Client: Which surface of the target does this antibody Fv cover?

Consultant: It covers a patch of the Helicobacter pylori UPF0150 protein jhp_0960 where strands and loops lie beside a helix, mixing hydrophobic side chains with acidic ones. All structures and binding verdicts here come from computation, not experiment.

Client: This is the target sequence: MLINAVIEKDENGYFAFVPFLKGCVSQGKSYEEALRNIKEAIELYLGDLEADELAFLSKKNSVIAPIEIAFA

And this is the starting design: VH: EVQLVQSGAEVKKPGSSVKVSCKASGYTFKGNFMSWVRQAPGQGLEWMGVILPYFDLRNYAQKFQGRVTITADESTSTAYMELSSLRSEDTAVYYCARLQSGRHGAMDYWGQGTLVTVSS VL: NFMLTQPHSVSESPGKTVTISCTRSSGKISRRKVQWYQQRPGSAPTTVIYENSKRPSGVPDRFSGSIDSSSNSASLTISGLKTEDEADYYCQSARPSSLYIVFGGGTKLTVL

In silico complex, binder last:
Amino acid sequence: MLINAVIEKDENGYFAFVPFLKGCVSQGKSYEEALRNIKEAIELYLGDLEADELAFLSKKNSVIAPIEIAFA
Amino acid sequence: EVQLVQSGAEVKKPGSSVKVSCKASGYTFKGNFMSWVRQAPGQGLEWMGVILPYFDLRNYAQKFQGRVTITADESTSTAYMELSSLRSEDTAVYYCARLQSGRHGAMDYWGQGTLVTVSS
Amino acid sequence: NFMLTQPHSVSESPGKTVTISCTRSSGKISRRKVQWYQQRPGSAPTTVIYENSKRPSGVPDRFSGSIDSSSNSASLTISGLKTEDEADYYCQSARPSSLYIVFGGGTKLTVL
Repeated sequence: MLINAVIEKDENGYFAFVPFLKGCVSQGKSYEEALRNIKEAIELYLGDLEADELAFLSKKNSVIAPIEIAFA
Repeated sequence: EVQLVQSGAEVKKPGSSVKVSCKASGYTFKGNFMSWVRQAPGQGLEWMGVILPYFDLRNYAQKFQGRVTITADESTSTAYMELSSLRSEDTAVYYCARLQSGRHGAMDYWGQGTLVTVSS
Repeated sequence: NFMLTQPHSVSESPGKTVTISCTRSSGKISRRKVQWYQQRPGSAPTTVIYENSKRPSGVPDRFSGSIDSSSNSASLTISGLKTEDEADYYCQSARPSSLYIVFGGGTKLTVL
């Protein structure tokens, strides 16, 4: 199962979150640490779900589409 | 270093409200859950609710639904817990505690506690 | 909605081993990580075990945690018991998907 995460860098490190999973977030001092931590958070979040909820997520068809905008 | 510093002790009358503050430092405030836990004298720890400031994502224990409001101010890195319609049984020490993100609700740093006394 | 049940008190002599149980009322304990906190009188709680069995830096290795799926329980074990271990101990679990946290009722450890 593939799940998309967003990782943001700020002055204090890396913040990661999962748009499809409300409240599934993590932190890291490096990109690699944040990636490890969000994977762990995802696994715990999914482990909290019932079997029908997991089945519903695994059947979703979704894409990440970068959209180029001419702005300004 | 991570620090959570809470507002001072308060004495309140029944029926009033109390708002306890928790100022955070030493970490990215907006990206970490802040939880509120209380402890009545001689009693155990009781979870009240949580906020994730980045998304203003809140959840409360059912016992406190309708009486508790947990908020955060990112500009001051301060979380707040407001409890309304106070009763004598709300006399307790109120703690803020940071949940370590991605660590499934582990509370790794605690505030010093704020005693709220509700007396007639 | 679930509860975590702990014995009200336990006691043991210095140098011995004590085990504090934490039983989950509904749902499988193995699906969620369990934390353990120590609280001395007049102080905020501190973490002694997280993620079932991990120790934070500075916590002695005589503190250990485990899960028993057959009894649907977690355990905190303190070996080589010292008088400074006399405290209240709380287990805690969470439901990450619903942002929900539960504490056990607490166990008073007396070191005789």

Consultant: Numbering runs sequentially along each chain, without an antibody scheme. Binder residues carry VH or VL, and all others belong to the target. Each step is compared with the current lead, initially the starting design.

Client: What comes of VH His104Gly with VL Arg31Gly and VL Arg32Ser?

Consultant: The set is predicted to be slightly beneficial and becomes the current lead. VH 104 largely lets go of Leu44, VL 31 stops grazing Gly47, and VL 32 loses its salt bridge to Asp48. In exchange, VL Pro96 settles against Leu44, and a close approach between the like charges of VL Glu51 and Glu40 disappears. Smaller side chains may let the loops seat better.

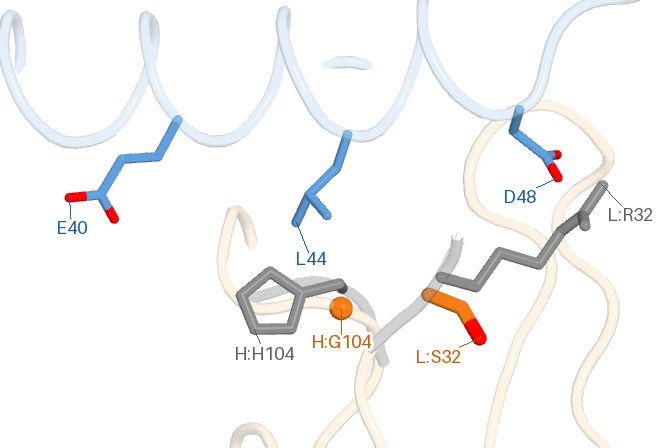
VH His104Gly and VL Arg32Ser are shown with Glu40, Leu44 and Asp48, with old side chains gray, new ones orange and target residues blue. Here and below, any dashes link polar atoms that lie close in one sampled model; the text goes by what most predictions agree on, which may be fewer bonds.

Client: How about VL Gly31Arg, VL Arg95Lys and VL Ser98Glu?

Consultant: This step is predicted to be neutral and is not kept. VL Arg31 reaches Gly47, while VL Lys95 retains the salt bridge to Asp48 but loses the hydrogen bond to its backbone. VL Glu98 only skims Asp48, as the serine does.

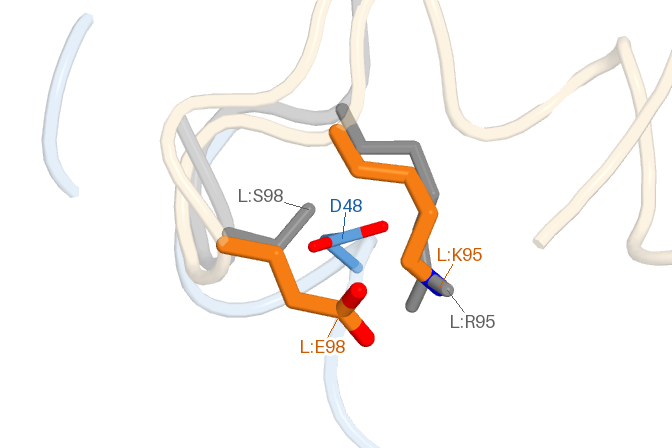
VL Arg95Lys and VL Ser98Glu appear with target Asp48.

Client: And VH Thr28Leu, VH Gly31Phe and VH Arg103Tyr?

Consultant: Together they are predicted to be deleterious, so the current lead stands. VH Phe31 gains contact with Phe15, and VH Tyr103 lies against Cys24, Ala41 and Leu44, where the arginine hardly engages. However, VH Leu28 forfeits hydrogen bonds to Asp10 and Asn12, and other binder residues lose packing on Gly23, Val25 and Leu44. Those losses may outweigh the gains.

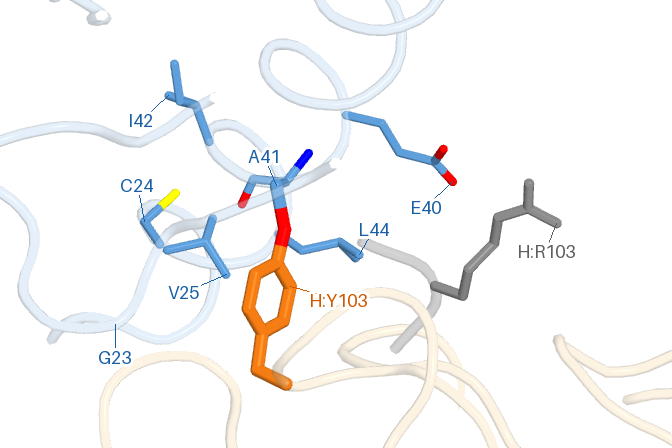
VH Arg103Tyr is drawn with target Cys24, Ala41 and Leu44, the old binder overlaid on the new pose.

Client: What does VH Gly31His do alone?

Consultant: It is predicted to be beneficial and joins the current lead. The glycine offers only a backbone hydrogen bond to Gln27. Histidine gives that up but rests its ring on Phe15, and covering this aromatic surface probably explains the gain.

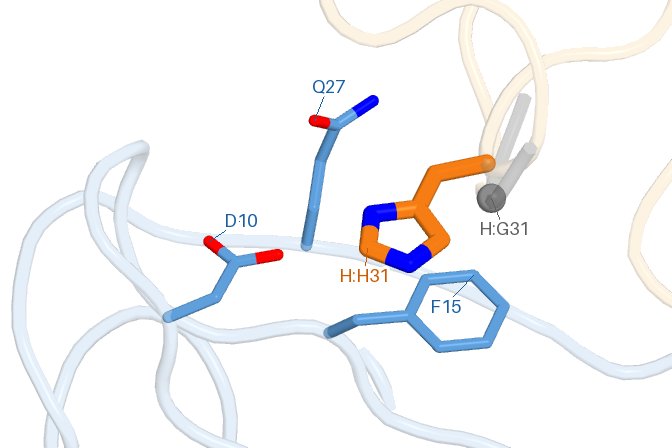
VH Gly31His is shown with target Asp10, Phe15 and Gln27.

Client: What about VH Leu57Tyr?

Consultant: That swap is predicted to be neutral, so leucine stays. This CDR-H2 position exchanges contact with Lys22 for contact with Gly23. Elsewhere, VH His31 gains a hydrogen bond to Asp10 and VL Arg95 loses one to the Asp48 backbone, which looks like an even trade.

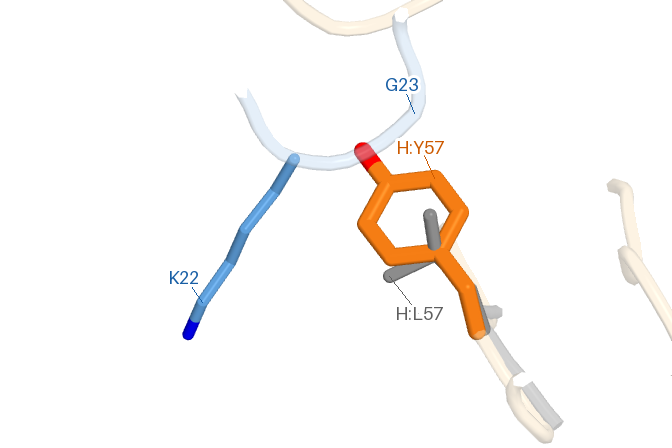
VH Leu57Tyr appears with target Lys22 and Gly23.

Client: Suppose VH Asn32Tyr, VH Phe33Tyr, VL Lys33Tyr and VL Ile101Val come together?

Consultant: The combination is predicted to be beneficial, and all four carry forward. VH Tyr32 leans on Gln27 where asparagine makes a hydrogen bond. VH Tyr33 leaves Val25 but adds a hydrogen bond to the Gly23 backbone. VL Tyr33 covers Leu44, as the lysine does, and also packs against and hydrogen-bonds to Glu40. VL 101 has no lasting target contact either way. Tyrosine's ring and hydroxyl plausibly suit this partly polar surface, though no single swap can take the credit.

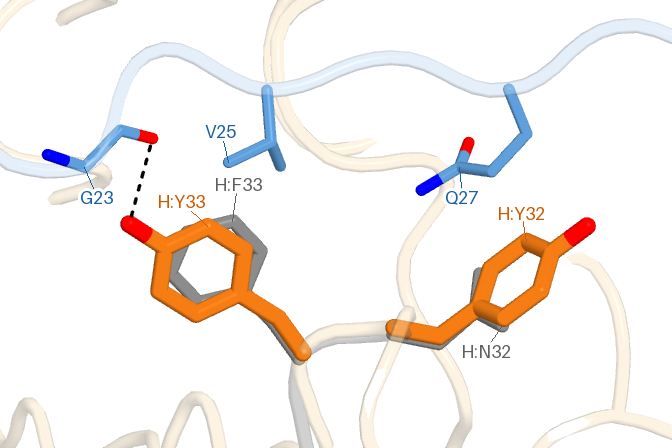
VH Phe33Tyr and VH Asn32Tyr are drawn with target Gly23, Val25 and Gln27.

Client: How does VL Arg95Lys fare by itself?

Consultant: It is predicted to be neutral, and arginine remains. Lysine keeps the salt bridge from CDR-L3 to Asp48 while shedding the packing and the hydrogen bond to its backbone. The charge pairing may therefore be the part that matters.

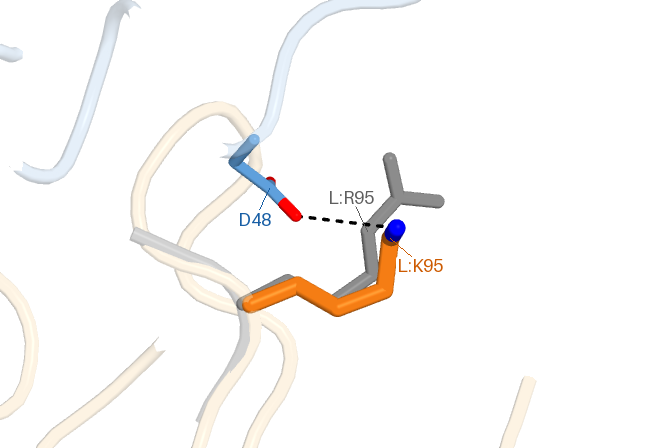
VL Arg95Lys is shown with target Asp48.

Client: What of VH Tyr27Thr, VH Tyr54Arg, VH Arg103Thr and VL Ser97Asn?

Consultant: This group is predicted to be deleterious and is dropped. VH Arg54 turns a hydrogen bond with Glu8 into a salt bridge and still meets Phe15, but loses the tyrosine's packing against Glu8 and Phe17. VL Asn97 stays on Tyr45 and Asp48 and adds Leu49, while VH 27 and VH 103 remain marginal. Removing a ring beside two target phenylalanines is one possible cost.

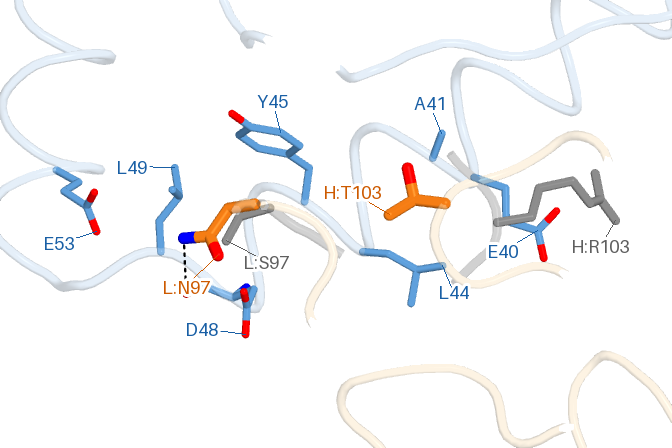
VL Ser97Asn and VH Arg103Thr appear with target Ala41, Leu44, Tyr45, Asp48 and Leu49.

Client: And VH Phe55Asn?

Consultant: The change is predicted to be neutral and is not adopted. Phenylalanine touches Phe17, whereas asparagine makes no consistent contact. That packing seems dispensable, perhaps because VH Tyr54 also covers Phe17.

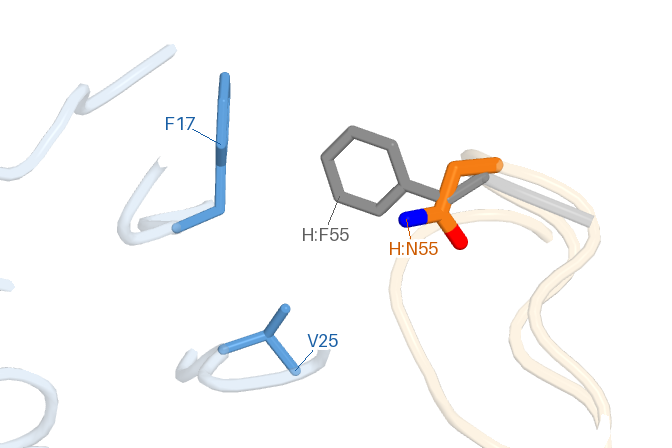
VH Phe55Asn is drawn with target Phe17 and Val25.

Client: What happens with VH Thr28Arg, VH Arg103His and VL Gly31Leu?

Consultant: The current lead holds, as this step is predicted to be neutral. VH Arg28 replaces hydrogen bonds to Asp10 and Asn12 with a salt bridge to the former and packing on the latter. VH His103, unlike the loosely engaged arginine, hydrogen-bonds to the backbone of Gly23 and Val25. VL Leu31 stays peripheral, and VH Tyr54 loses Phe17. The new contacts bring no evident net gain.

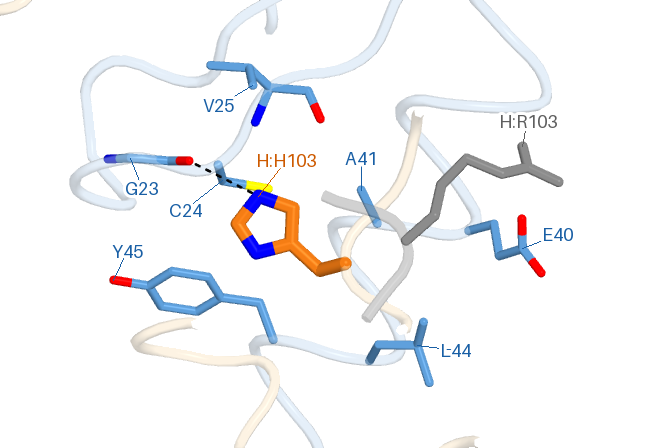
VH Arg103His is shown with target Gly23, Cys24, Val25 and Ala41.

Client: How about VH Tyr27His, VL Tyr33Ile and VL Arg95His?

Consultant: These are predicted to be deleterious as a set and are left out. VL Ile33 keeps Leu44 but has no hydroxyl for Glu40. VL His95, probably mostly uncharged, holds Asp48 by a hydrogen bond without the salt bridge. VH 27 merely brushes Asn12 in both forms, so weaker pairing with the helix's acids is the likely cause.

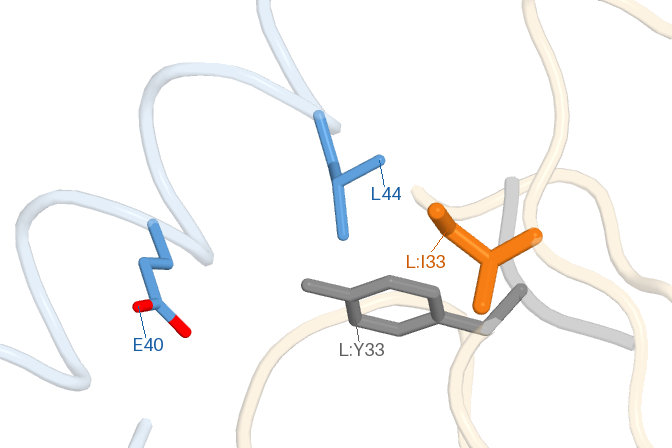
VL Tyr33Ile appears with target Glu40 and Leu44.

Client: What follows from VH His31Lys, VH Arg103Ser, VL Arg95Lys and VL Pro96Val?

Consultant: The step is predicted to be deleterious, and none is kept. VH Lys31 stays on Phe15 and adds salt bridges to Glu8 and Asp10, while VH Ser103 loses a faint touch on Leu44. In CDR-L3, VL Lys95 now scarcely reaches Asp48, VL Val96 trades proline's packing for a backbone hydrogen bond, and VL Ser97 loses a hydrogen bond to Asp48. Since VL Lys95 is tolerated alone, the combination may be loosening this loop.

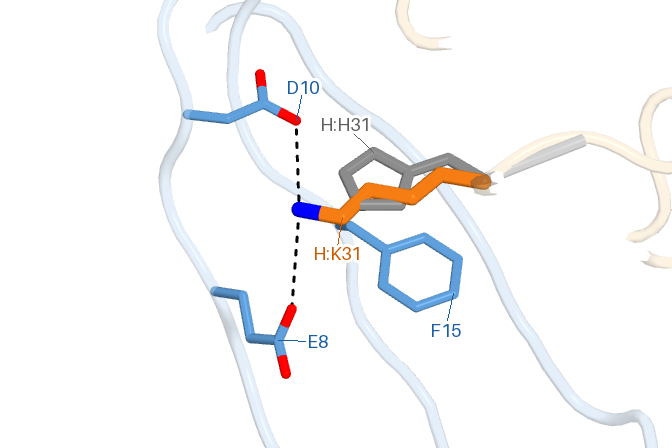
VH His31Lys is drawn with target Glu8, Asp10 and Phe15.

Client: And VH His31Phe, VH Tyr33Phe and VL Tyr33Lys?

Consultant: That trio is predicted to be deleterious and is set aside. VH Phe31 extends its packing from Phe15 to Glu8 and Asp10, placing a nonpolar ring against acids. VH Phe33 regains Val25 but loses the hydrogen bond to Gly23, and VL Lys33 substitutes a salt bridge for tyrosine's contacts with Glu40. Either the new ring at VH 31 or the missing tyrosines could be responsible.

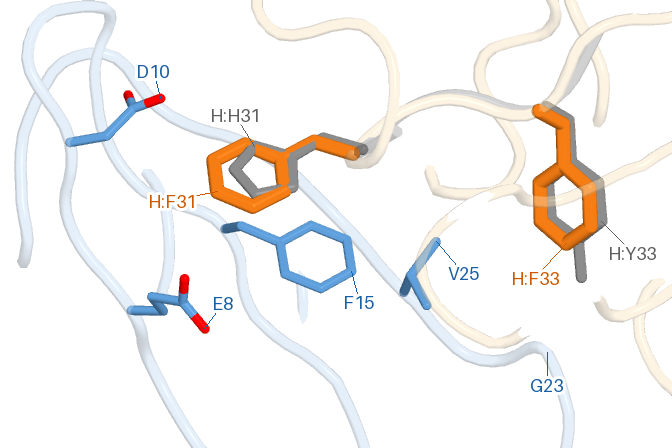
VH His31Phe and VH Tyr33Phe are shown with target Glu8, Asp10, Phe15, Gly23 and Val25.

Client: What about VH Thr28Gly, VH His31Phe, VH Arg103Tyr and VL Val101Ile?

Consultant: They are predicted to be deleterious together, leaving the current lead unchanged. VH Gly28 loses the hydrogen bonds to Asp10 and Asn12, and VH Phe31 presses on Asp10 as well as Phe15. VL 101 remains out of contact. VH Tyr103 spreads over Ser26 and the helix, far more than arginine does, yet apparently cannot compensate.

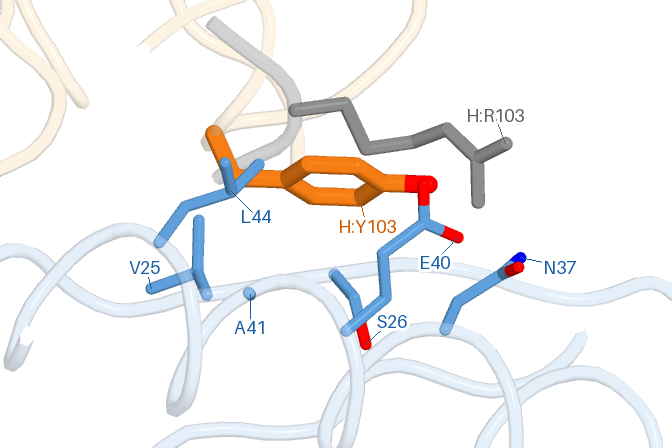
VH Arg103Tyr appears with target Ser26, Asn37, Glu40, Ala41 and Leu44.

Client: How do VH Tyr32Leu, VH Tyr33Trp, VH Gly102Leu and VL Tyr33Arg fare?

Consultant: This variant is predicted to be deleterious and goes no further. VH Leu32 still meets Gln27, and VH Trp33 still meets Gly23, though without the hydrogen bond. VH Leu102 adds bulk against Asn37, and VL Arg33 keeps Leu44 while switching to a salt bridge with Glu40. Lost tyrosine hydrogen bonds or lost glycine flexibility in CDR-H3 might explain it.

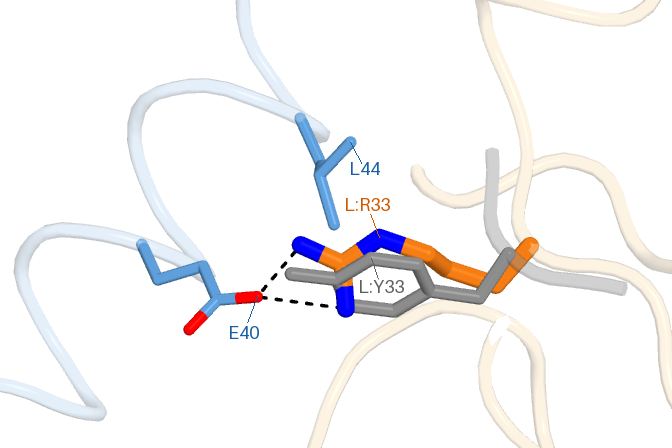
VL Tyr33Arg is drawn with target Glu40 and Leu44.

Client: What comes of VH Thr28Leu, VH His31Phe and VH Leu57Trp?

Consultant: The set is predicted to be strongly deleterious and is discarded. VH Leu28 puts a nonpolar side chain against Asp10 and Asn12 in place of threonine's hydrogen bonds, probably an unfavorable exchange. VH Phe31 and VH Trp57 keep their predecessors' contacts, while VH Tyr54 loses Phe17. The contacts do not fully explain so large a drop.

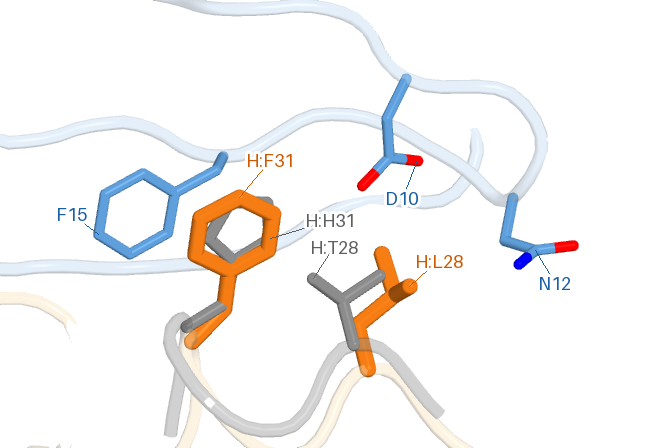
VH His31Phe and VH Thr28Leu are shown with target Asp10, Asn12 and Phe15.

Client: And VH His31Tyr, VL Gly31Lys and VL Pro96Val?

Consultant: This step is predicted to be slightly deleterious, so the current lead stays. VH Tyr31 keeps Phe15 and adds a hydrogen bond to Glu8, while VL Lys31 only grazes the target. VL Val96 retains Leu44 and bonds to Asp48 through its backbone, but Asp48 loses its salt bridge with VL Arg95 and a hydrogen bond with VL Ser97. Proline's rigidity may help position those neighbors.

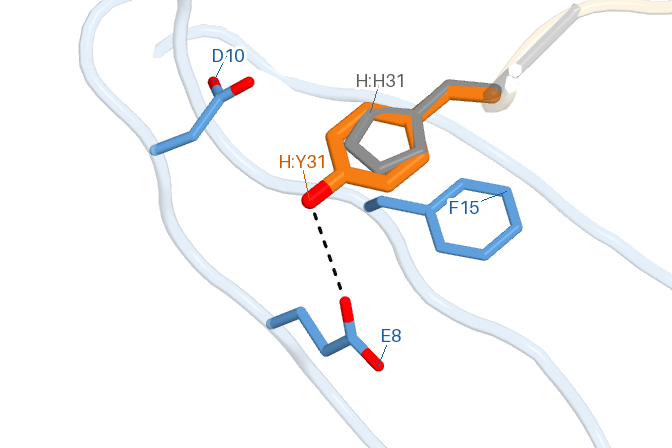
VH His31Tyr appears with target Glu8, Asp10 and Phe15.

Client: What of VH His31Asn, VH Tyr32Leu and VH Gly102Glu?

Consultant: The three are predicted to be deleterious in combination and are not retained. VH Asn31 keeps Phe15 and gains a hydrogen bond to Asp10, but loses the backbone bond to Gln27. VH Leu32 still touches Gln27. VH Glu102 lodges against Ser26, Asn37 and Ala41, where glycine makes little contact, and a negative charge may be unwelcome beside an acidic helix.

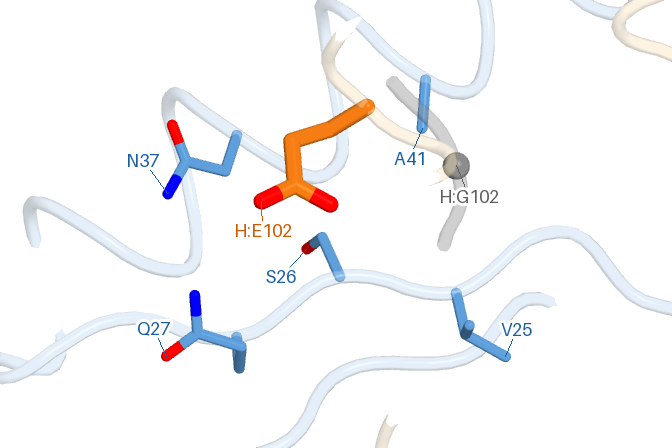
VH Gly102Glu is drawn with target Ser26, Asn37 and Ala41.

Client: How about VH Tyr33Asn, VL Pro96Tyr and VL Ser97Asn?

Consultant: That combination is predicted to be deleterious and is not taken up. VH Asn33 loses hold of Gly23. VL Tyr96 leaves Leu44 for Tyr45 while staying on Asp48, and VL Asn97 shifts from Asp48 to the backbone of Gly23 and Val25. This suggests a rearranged interface that fails to repay the lost contacts.

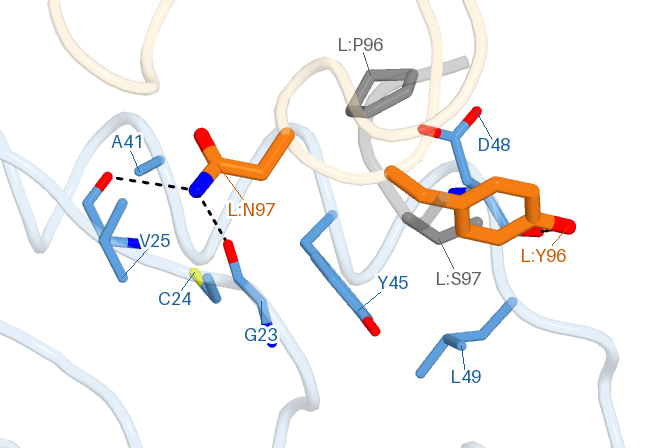
VL Ser97Asn and VL Pro96Tyr are shown with target Gly23, Val25, Tyr45 and Asp48, the old binder overlaid on the new pose.

Client: Which design ranks highest overall?

Consultant: The current lead from step six does, with a confidently modelled interface and predicted binding far better than the start. It carries Gly31His, Asn32Tyr, Phe33Tyr and His104Gly in VH, and Arg31Gly, Arg32Ser, Lys33Tyr and Ile101Val in VL.

Its sequence is: VH: EVQLVQSGAEVKKPGSSVKVSCKASGYTFKHYYMSWVRQAPGQGLEWMGVILPYFDLRNYAQKFQGRVTITADESTSTAYMELSSLRSEDTAVYYCARLQSGRGGAMDYWGQGTLVTVSS VL: NFMLTQPHSVSESPGKTVTISCTRSSGKISGSYVQWYQQRPGSAPTTVIYENSKRPSGVPDRFSGSIDSSSNSASLTISGLKTEDEADYYCQSARPSSLYVVFGGGTKLTVL

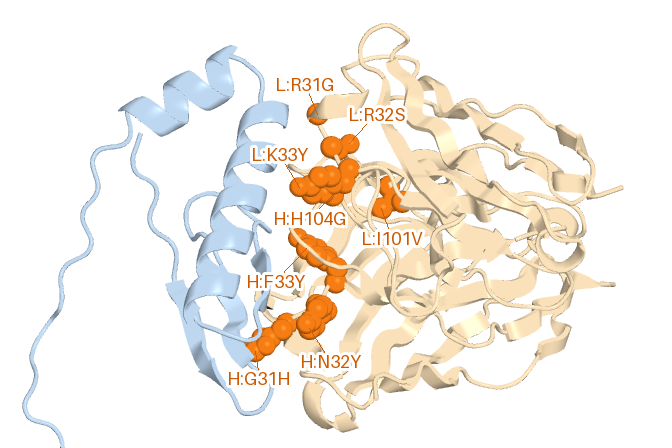
The whole final complex shows the target in pale blue and the binder in pale orange, with side chains that differ from the start as orange spheres.

Client: So what does this target want from a binder?

Consultant: Over the strands and loops, the predictions favor side chains that combine packing with polarity. The clearest case is VH His31 on Phe15. Support from combined swaps points to VH Tyr32 on Gln27, VH Tyr33 at Gly23, and VH Tyr54 across Glu8, Phe15 and Phe17. VH 28 seems to need a polar partner for Asp10 and Asn12, such as threonine or arginine, whereas VH 55 and VH 57 each tolerate the swap tried.

Along the helix, they favor VL Tyr33 on Glu40 and Leu44, and a grip on Asp48 built from a positive charge at VL 95, proline at VL 96 and serine at VL 97. Extra contacts from VH 103 bring no evident reward.

They disfavor designs with leucine or glycine at VH 28, phenylalanine at VH 31, bulk at VH 102, or a replacement for VL Pro96 or for either chain's Tyr33. Each of those warnings is an inference from swaps made in groups.